Biochemist: An arginine on one of the target's helices reaches toward a glutamine of the binder. What are these two proteins? The target sequence is: MYKVEKKDGTLEDFDRGKIINGAARAGASPEEAEKIADAIETWLPTAAKDNVVNSMVIRTKGLEVFRSLNPEAAAKFESYKKPEA

The starting binder is: SEPLIKEAFEILDELEKLARGLKRIADELLSIINSMRKTVEEMKRKGASAKEIRLQIKVLRYIENMFRDN

Backbone model:
Amino acid sequence: MYKVEKKDGTLEDFDRGKIINGAARAGASPEEAEKIADAIETWLPTAAKDNVVNSMVIRTKGLEVFRSLNPEAAAKFESYKKPEA
Amino acid sequence: SEPLIKEAFEILDELEKLARGLKRIADELLSIINSMRKTVEEMKRKGASAKEIRLQIKVLRYIENMFRDN
């Protein structure tokens, strides 16, 4: 099980549902949101150390993938308070 | 004073561990930045439209602001 290191140093379980929900809120289709989550999960082993990955790294990777699939929706993705959990 | 010196070295070991963690995060971010650079190079090679380039810039600006807020 991968863990996500948050800005305050706490660890949370990796949750693909948070990625899907975030992409959907930015206008991604359900298919696009699933593809983003799949790409992040496939990439996680290359980025994680001892199954831990930093949240900023995941967010940056997610935006790269999102842009590749839906540039207009990705360009509208701005800072939200909801991902702060 | 020998126990205090040992404690000091233990703290230095923890500081190094934390610093190496920050370096790993930076390296992973740089890897993603390199991938995005290749994307922009491809956009240039293919003659991407101004609209496509503006969308890319908005995503890059968002990422820059995210880095600055941290």

Structural biologist: The target is an ATP-cone domain-containing protein from the Patescibacteria group, possibly just one domain of it. Its partner is a 70-residue minibinder. None of these binders has been made or tested, so every structure and binding effect is a prediction.

Biochemist: Take the binder's loop residue isoleucine 25, which rests against target Asn54. Is swapping it to phenylalanine a downgrade?

Structural biologist: Yes, a large predicted downgrade. The variant has no reliable bound structure, so I can only suggest that the ring is too bulky there. The starting binder remains the parent sequence.

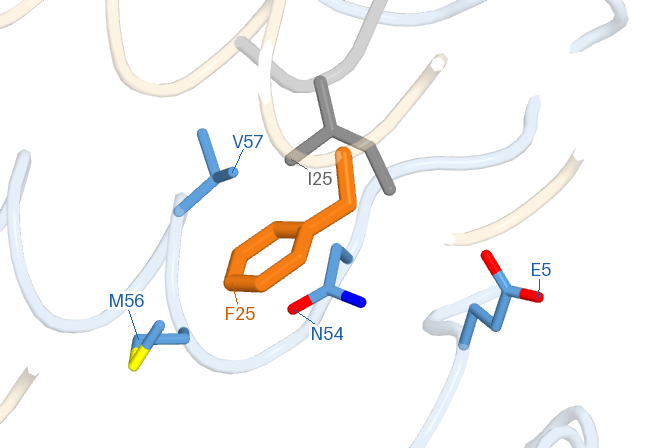
Isoleucine 25 to phenylalanine, with the old side chain gray, the new one orange, and target Glu5, Asn54, Met56 and Val57 blue. These views use one predicted model apiece and draw its polar contacts as dashes; the text counts only contacts that most of the models share.

Biochemist: Consider arginine 24 to leucine, leucine 29 to valine and valine 59 to asparagine together. On the target, the arginine touches Lys49, the leucine Met56, Val57 and Thr60, and the valine Arg67, Ala74 and Ala75. Do these swaps damage the interface?

Structural biologist: Yes, predicted binding suffers badly, and no convincing complex emerges. Shrinking one packing residue and making another polar may both cost something, but their effects can't be separated from the loop swap.

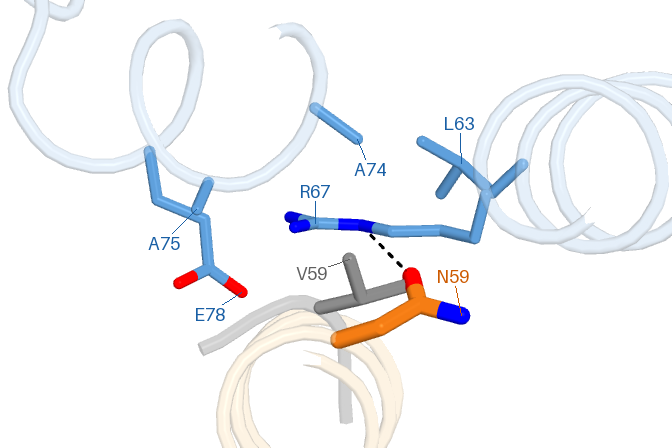
Valine 59 to asparagine, beside target Arg67, Ala74 and Ala75.

Biochemist: What about arginine 24 to glutamate, lysine 51 to tyrosine and phenylalanine 67 to threonine? The originals meet target Lys49, Glu72 and Met56, respectively. Weaker or stronger?

Structural biologist: Much weaker, by prediction, with the binder's placement uncertain. Removing the lysine's salt bridge or the phenylalanine's nonpolar surface could matter, though no single swap can be blamed.

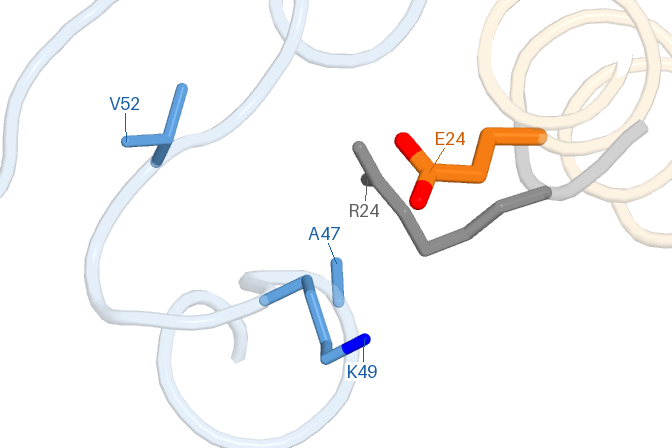
Arginine 24 to glutamate, overlaid on the parent's pose near target Ala47, Lys49 and Val52.

Biochemist: Back beside target Asn54, does isoleucine 25 to glutamate make the binder stick better?

Structural biologist: No, it makes computed binding far worse and leaves no dependable structure. Since both a ring and a charge fail, this position probably suits a compact hydrophobic side chain.

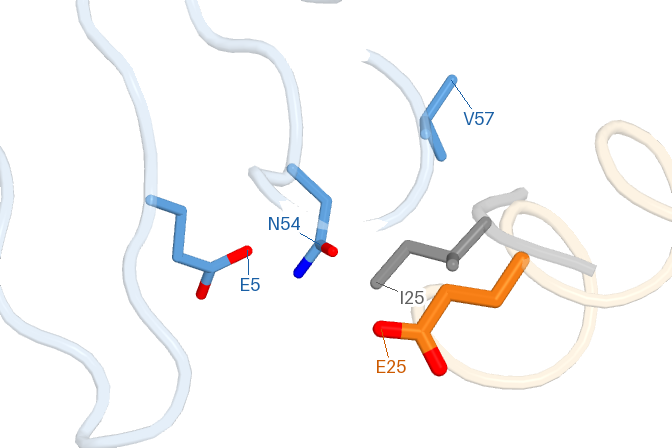
Isoleucine 25 to glutamate, overlaid on the parent's pose near target Glu5, Asn54 and Val57.

Biochemist: In the binder's second helix, is leucine 29 to methionine a downgrade? The leucine lies against target Met56, Val57 and Thr60.

Structural biologist: Yes, a predicted downgrade. Methionine reaches the same three residues, but binder Met36 loses touch with target Glu64. Perhaps the branched leucine seats the helix better than a flexible chain does.

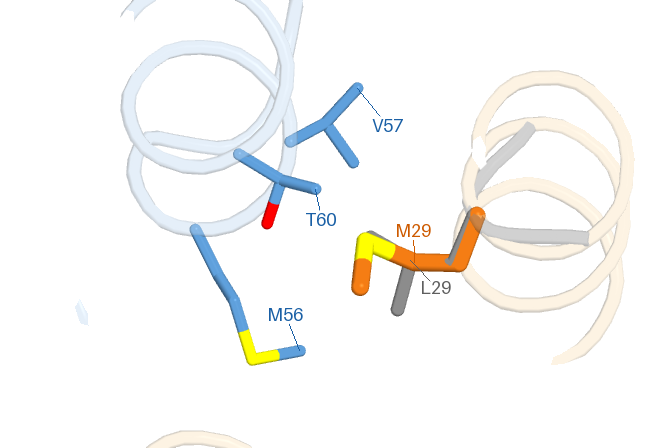
Leucine 29 to methionine, beside target Met56, Val57 and Thr60.

Biochemist: Does methionine 36 to glutamate damage the interface, at that contact with target Glu64?

Structural biologist: Yes, binding is expected to suffer greatly. There is no trustworthy complex to inspect, but repulsion between neighboring carboxylates is a plausible cause.

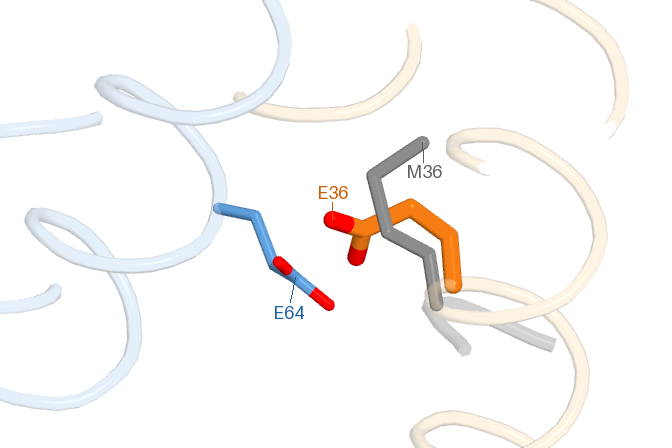
Methionine 36 to glutamate, overlaid on the parent's pose near target Glu64.

Biochemist: Would leucine 29 to aspartate, facing target Met56, Val57 and Thr60, bind weaker or stronger?

Structural biologist: Far weaker in the prediction, with no clear docking arrangement. Aspartate is short and costly to strip of water, which probably makes it a poor match for this largely nonpolar patch.

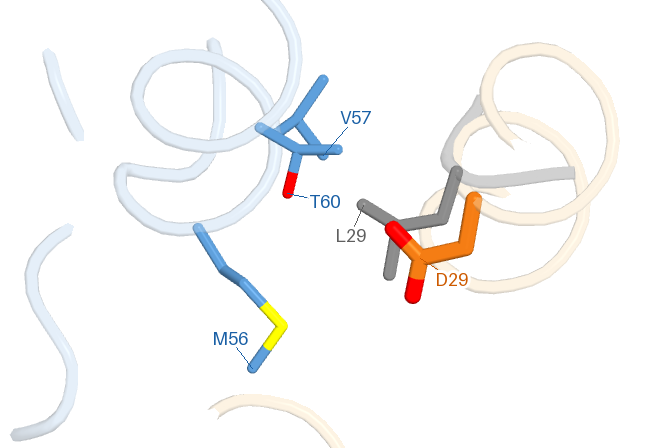
Leucine 29 to aspartate, overlaid on the parent's pose near target Met56, Val57 and Thr60.

Biochemist: In the binder's third helix, does glutamine 56 to glutamate make it stick better? The glutamine hydrogen-bonds to target Arg67.

Structural biologist: Yes, it greatly improves predicted binding. Glutamate lies against Arg67 and forms a salt bridge with it. Binder Met36 and Thr39 now touch that arginine too, with Thr39 adding a hydrogen bond. Adding a charge at the same reach may hold the arginine where these neighbors can engage it. This variant becomes the parent sequence.

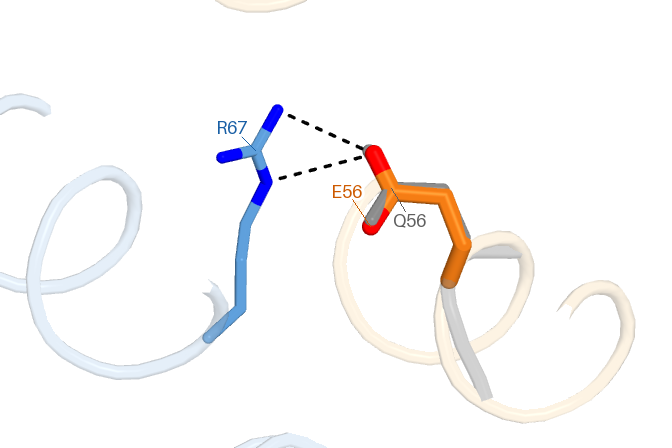
Glutamine 56 to glutamate, beside target Arg67.

Biochemist: Is threonine 39 to glutamate a downgrade, given the threonine's new bond to target Arg67?

Structural biologist: No, essentially a lateral move in the prediction. Glutamate forms a salt bridge with Arg67 but sits close to target Glu64, so attraction and repulsion may cancel. The parent sequence keeps threonine.

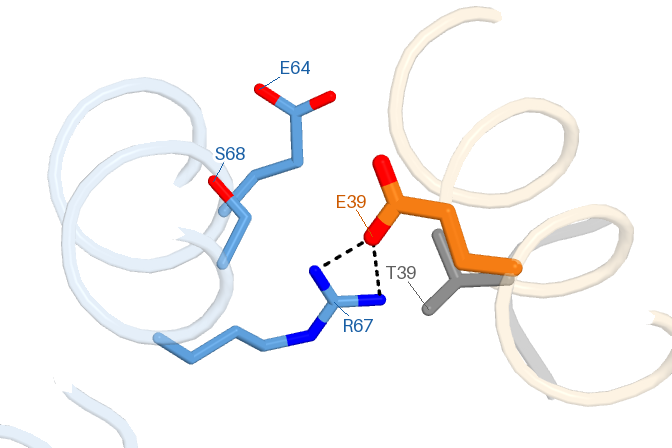
Threonine 39 to glutamate, beside target Glu64, Arg67 and Ser68.

Biochemist: Now combine isoleucine 32 to leucine, leucine 55 to phenylalanine and phenylalanine 67 to arginine. On the target, the isoleucine touches Thr60, Lys61 and Glu64, the leucine Pro71, Glu72 and Ala75, and the phenylalanine Met56 and Thr60. Is the interface damaged?

Structural biologist: Yes, modelled binding suffers severely, and the binder can't be placed reliably. Three packing sites change at once, so altered shape, the added charge or both could be responsible.

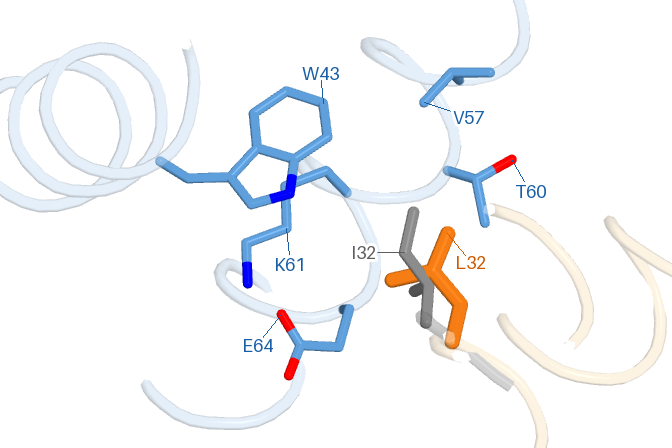
Isoleucine 32 to leucine, overlaid on the parent's pose near target Thr60, Lys61 and Glu64.

Biochemist: Weaker or stronger with isoleucine 63 to tryptophan? The isoleucine sits against target Leu63.

Structural biologist: Much weaker, the prediction says, with no well-defined bound arrangement. There is probably too little room for a double ring where the helices meet.

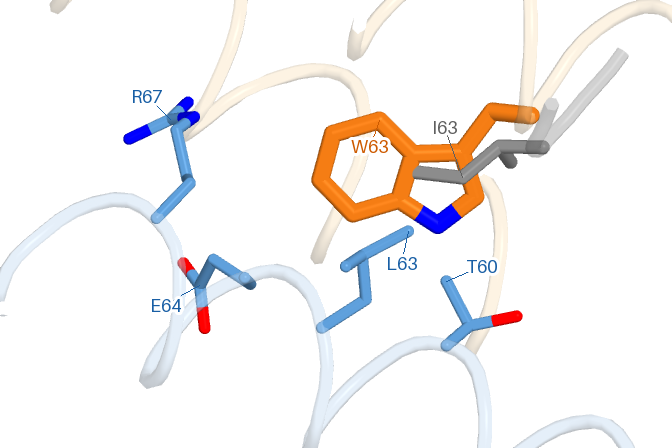
Isoleucine 63 to tryptophan, beside target Thr60, Leu63, Glu64 and Arg67.

Biochemist: Does glutamate 56 to aspartate improve sticking? The glutamate both leans on target Arg67 and pairs with its charge.

Structural biologist: No, it makes predicted binding worse. The salt bridge survives, but the packing goes, as does the hydrogen bond from binder Thr39 to that arginine. Glutamate's extra carbon seems to matter alongside its charge, and it stays.

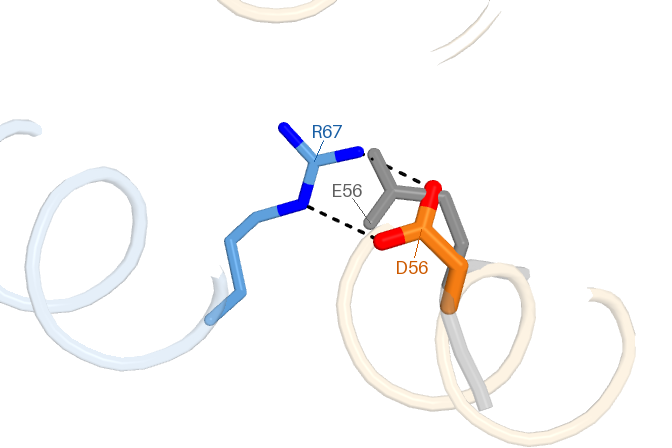
Glutamate 56 to aspartate, beside target Arg67.

Biochemist: Take lysine 23 to proline, glutamate 28 to glutamine and phenylalanine 67 to leucine. The lysine has no lasting target contact, the glutamate touches target Ala47 and Val57, and the phenylalanine target Met56 and Thr60. Is this variant a downgrade?

Structural biologist: No, a large predicted upgrade, and it becomes the parent sequence. Binder Gln28 keeps both contacts and hydrogen-bonds to the backbone of target Ala47. Binder Leu67 touches target Met56, while Pro23 has no steady partner.

Nearby, binder Arg24 trades packing on target Lys49 for a backbone hydrogen bond to it, and gains a salt bridge with target Glu5. Binder Ile25 reaches target Val57, though binder Leu29 leaves target Met56. Glutamine can donate a hydrogen bond where glutamate cannot, and proline may stiffen the loop, but the credit belongs to the three swaps jointly.

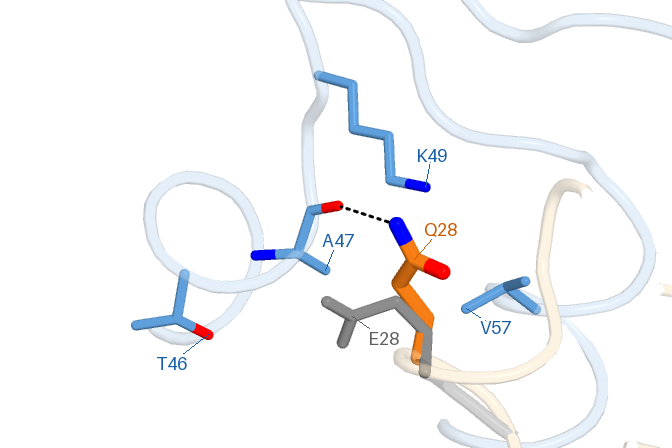
Glutamate 28 to glutamine, beside target Thr46, Ala47, Lys49 and Val57.

Biochemist: Does tyrosine 62 to phenylalanine damage the interface? Its ring rests on target Leu63 and Phe77.

Structural biologist: No, binding is expected to hold. Phenylalanine keeps both contacts and adds target Glu78, suggesting that the hydroxyl is dispensable. The parent sequence retains tyrosine.

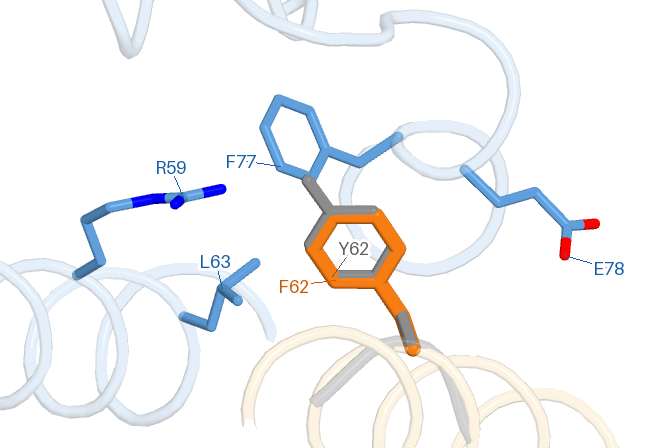
Tyrosine 62 to phenylalanine, beside target Leu63, Phe77 and Glu78.

Biochemist: Suppose tyrosine 62 to phenylalanine comes with isoleucine 32 to asparagine and lysine 51 to tyrosine. The isoleucine covers target Thr60, Lys61 and Glu64, and the lysine pairs with target Glu72. Weaker or stronger?

Structural biologist: Weaker, as modelled. Binder Asn32 hydrogen-bonds to the backbone of target Val57 but loses Glu64, and binder Tyr51 touches target Glu72 without a salt bridge. Binder Arg24, Leu29 and Met36 also lose their links to target Lys49, Thr60 and Arg67, respectively. Since the swap at 62 is neutral alone, suspicion falls on one or both of the others.

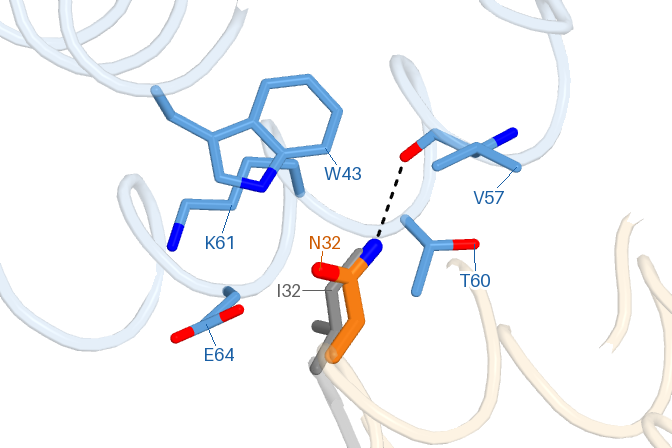
Isoleucine 32 to asparagine, beside target Val57, Thr60, Lys61 and Glu64.

Biochemist: Does tyrosine 62 to methionine, replacing the ring against target Leu63 and Phe77, make the binder stick better?

Structural biologist: No, computed binding stays roughly level. Methionine touches target Ala75 and Phe77, while binder Leu55 loses its contact with Ala75. A flexible hydrophobic chain apparently serves about as well as a ring. The parent sequence is unchanged.

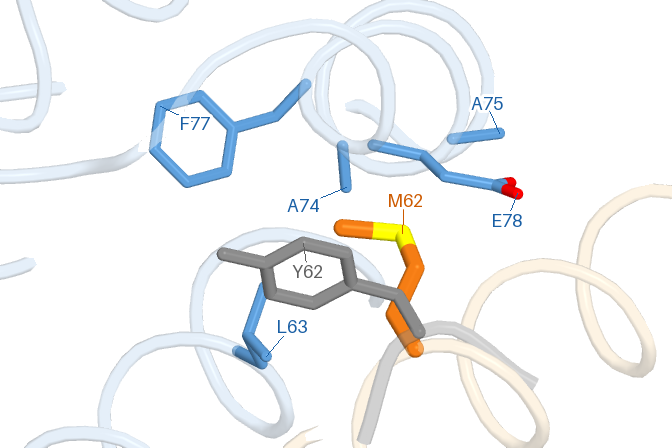
Tyrosine 62 to methionine, beside target Leu63, Ala75 and Phe77.

Biochemist: Is methionine 36 to leucine a downgrade? The methionine now lies along target Glu64 and Arg67.

Structural biologist: No, a predicted lateral move, so methionine stays. Leucine keeps both contacts. Given glutamate's poor showing here, the position seems to favor a nonpolar chain against those charged residues' carbon stems.

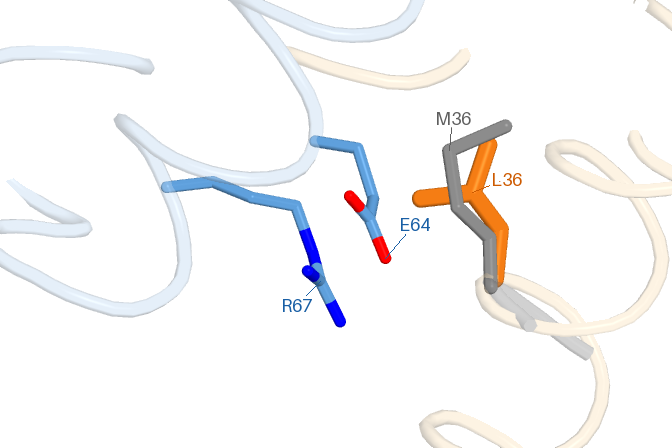
Methionine 36 to leucine, beside target Glu64 and Arg67.

Biochemist: Which design comes out best overall?

Structural biologist: The one carrying lysine 23 to proline, glutamate 28 to glutamine, glutamine 56 to glutamate and phenylalanine 67 to leucine. It is predicted to bind far better than the start, with a confidently modelled interface. Its sequence is: SEPLIKEAFEILDELEKLARGLPRIADQLLSIINSMRKTVEEMKRKGASAKEIRLEIKVLRYIENMLRDN

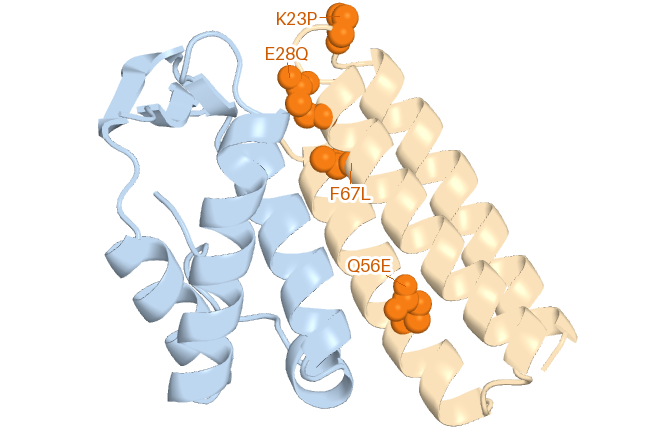
The whole final complex, with the target pale blue, the binder pale orange and side chains that differ from the start as orange spheres.

Biochemist: So what does this target want from a binder?

Structural biologist: The predictions favor surrounding target Arg67 with glutamate at binder position 56, a polar partner such as threonine at 39, and methionine or leucine at 36. They favor moderately sized hydrophobic residues along the binder's face, especially Ile25, Leu29 and Ile63, with Ile32, Leu55 and Val59 supported less directly. Position 62 accepts tyrosine, phenylalanine or methionine.

Binder Pro23, Gln28 and Leu67 are favored as a set, and at the edges Arg24 and Lys51 pair with target Glu5 and Glu72. The predictions argue against bulky rings at binder positions 25 and 63, acids at 25, 29 and 36, methionine at 29, and a shorter acid at 56.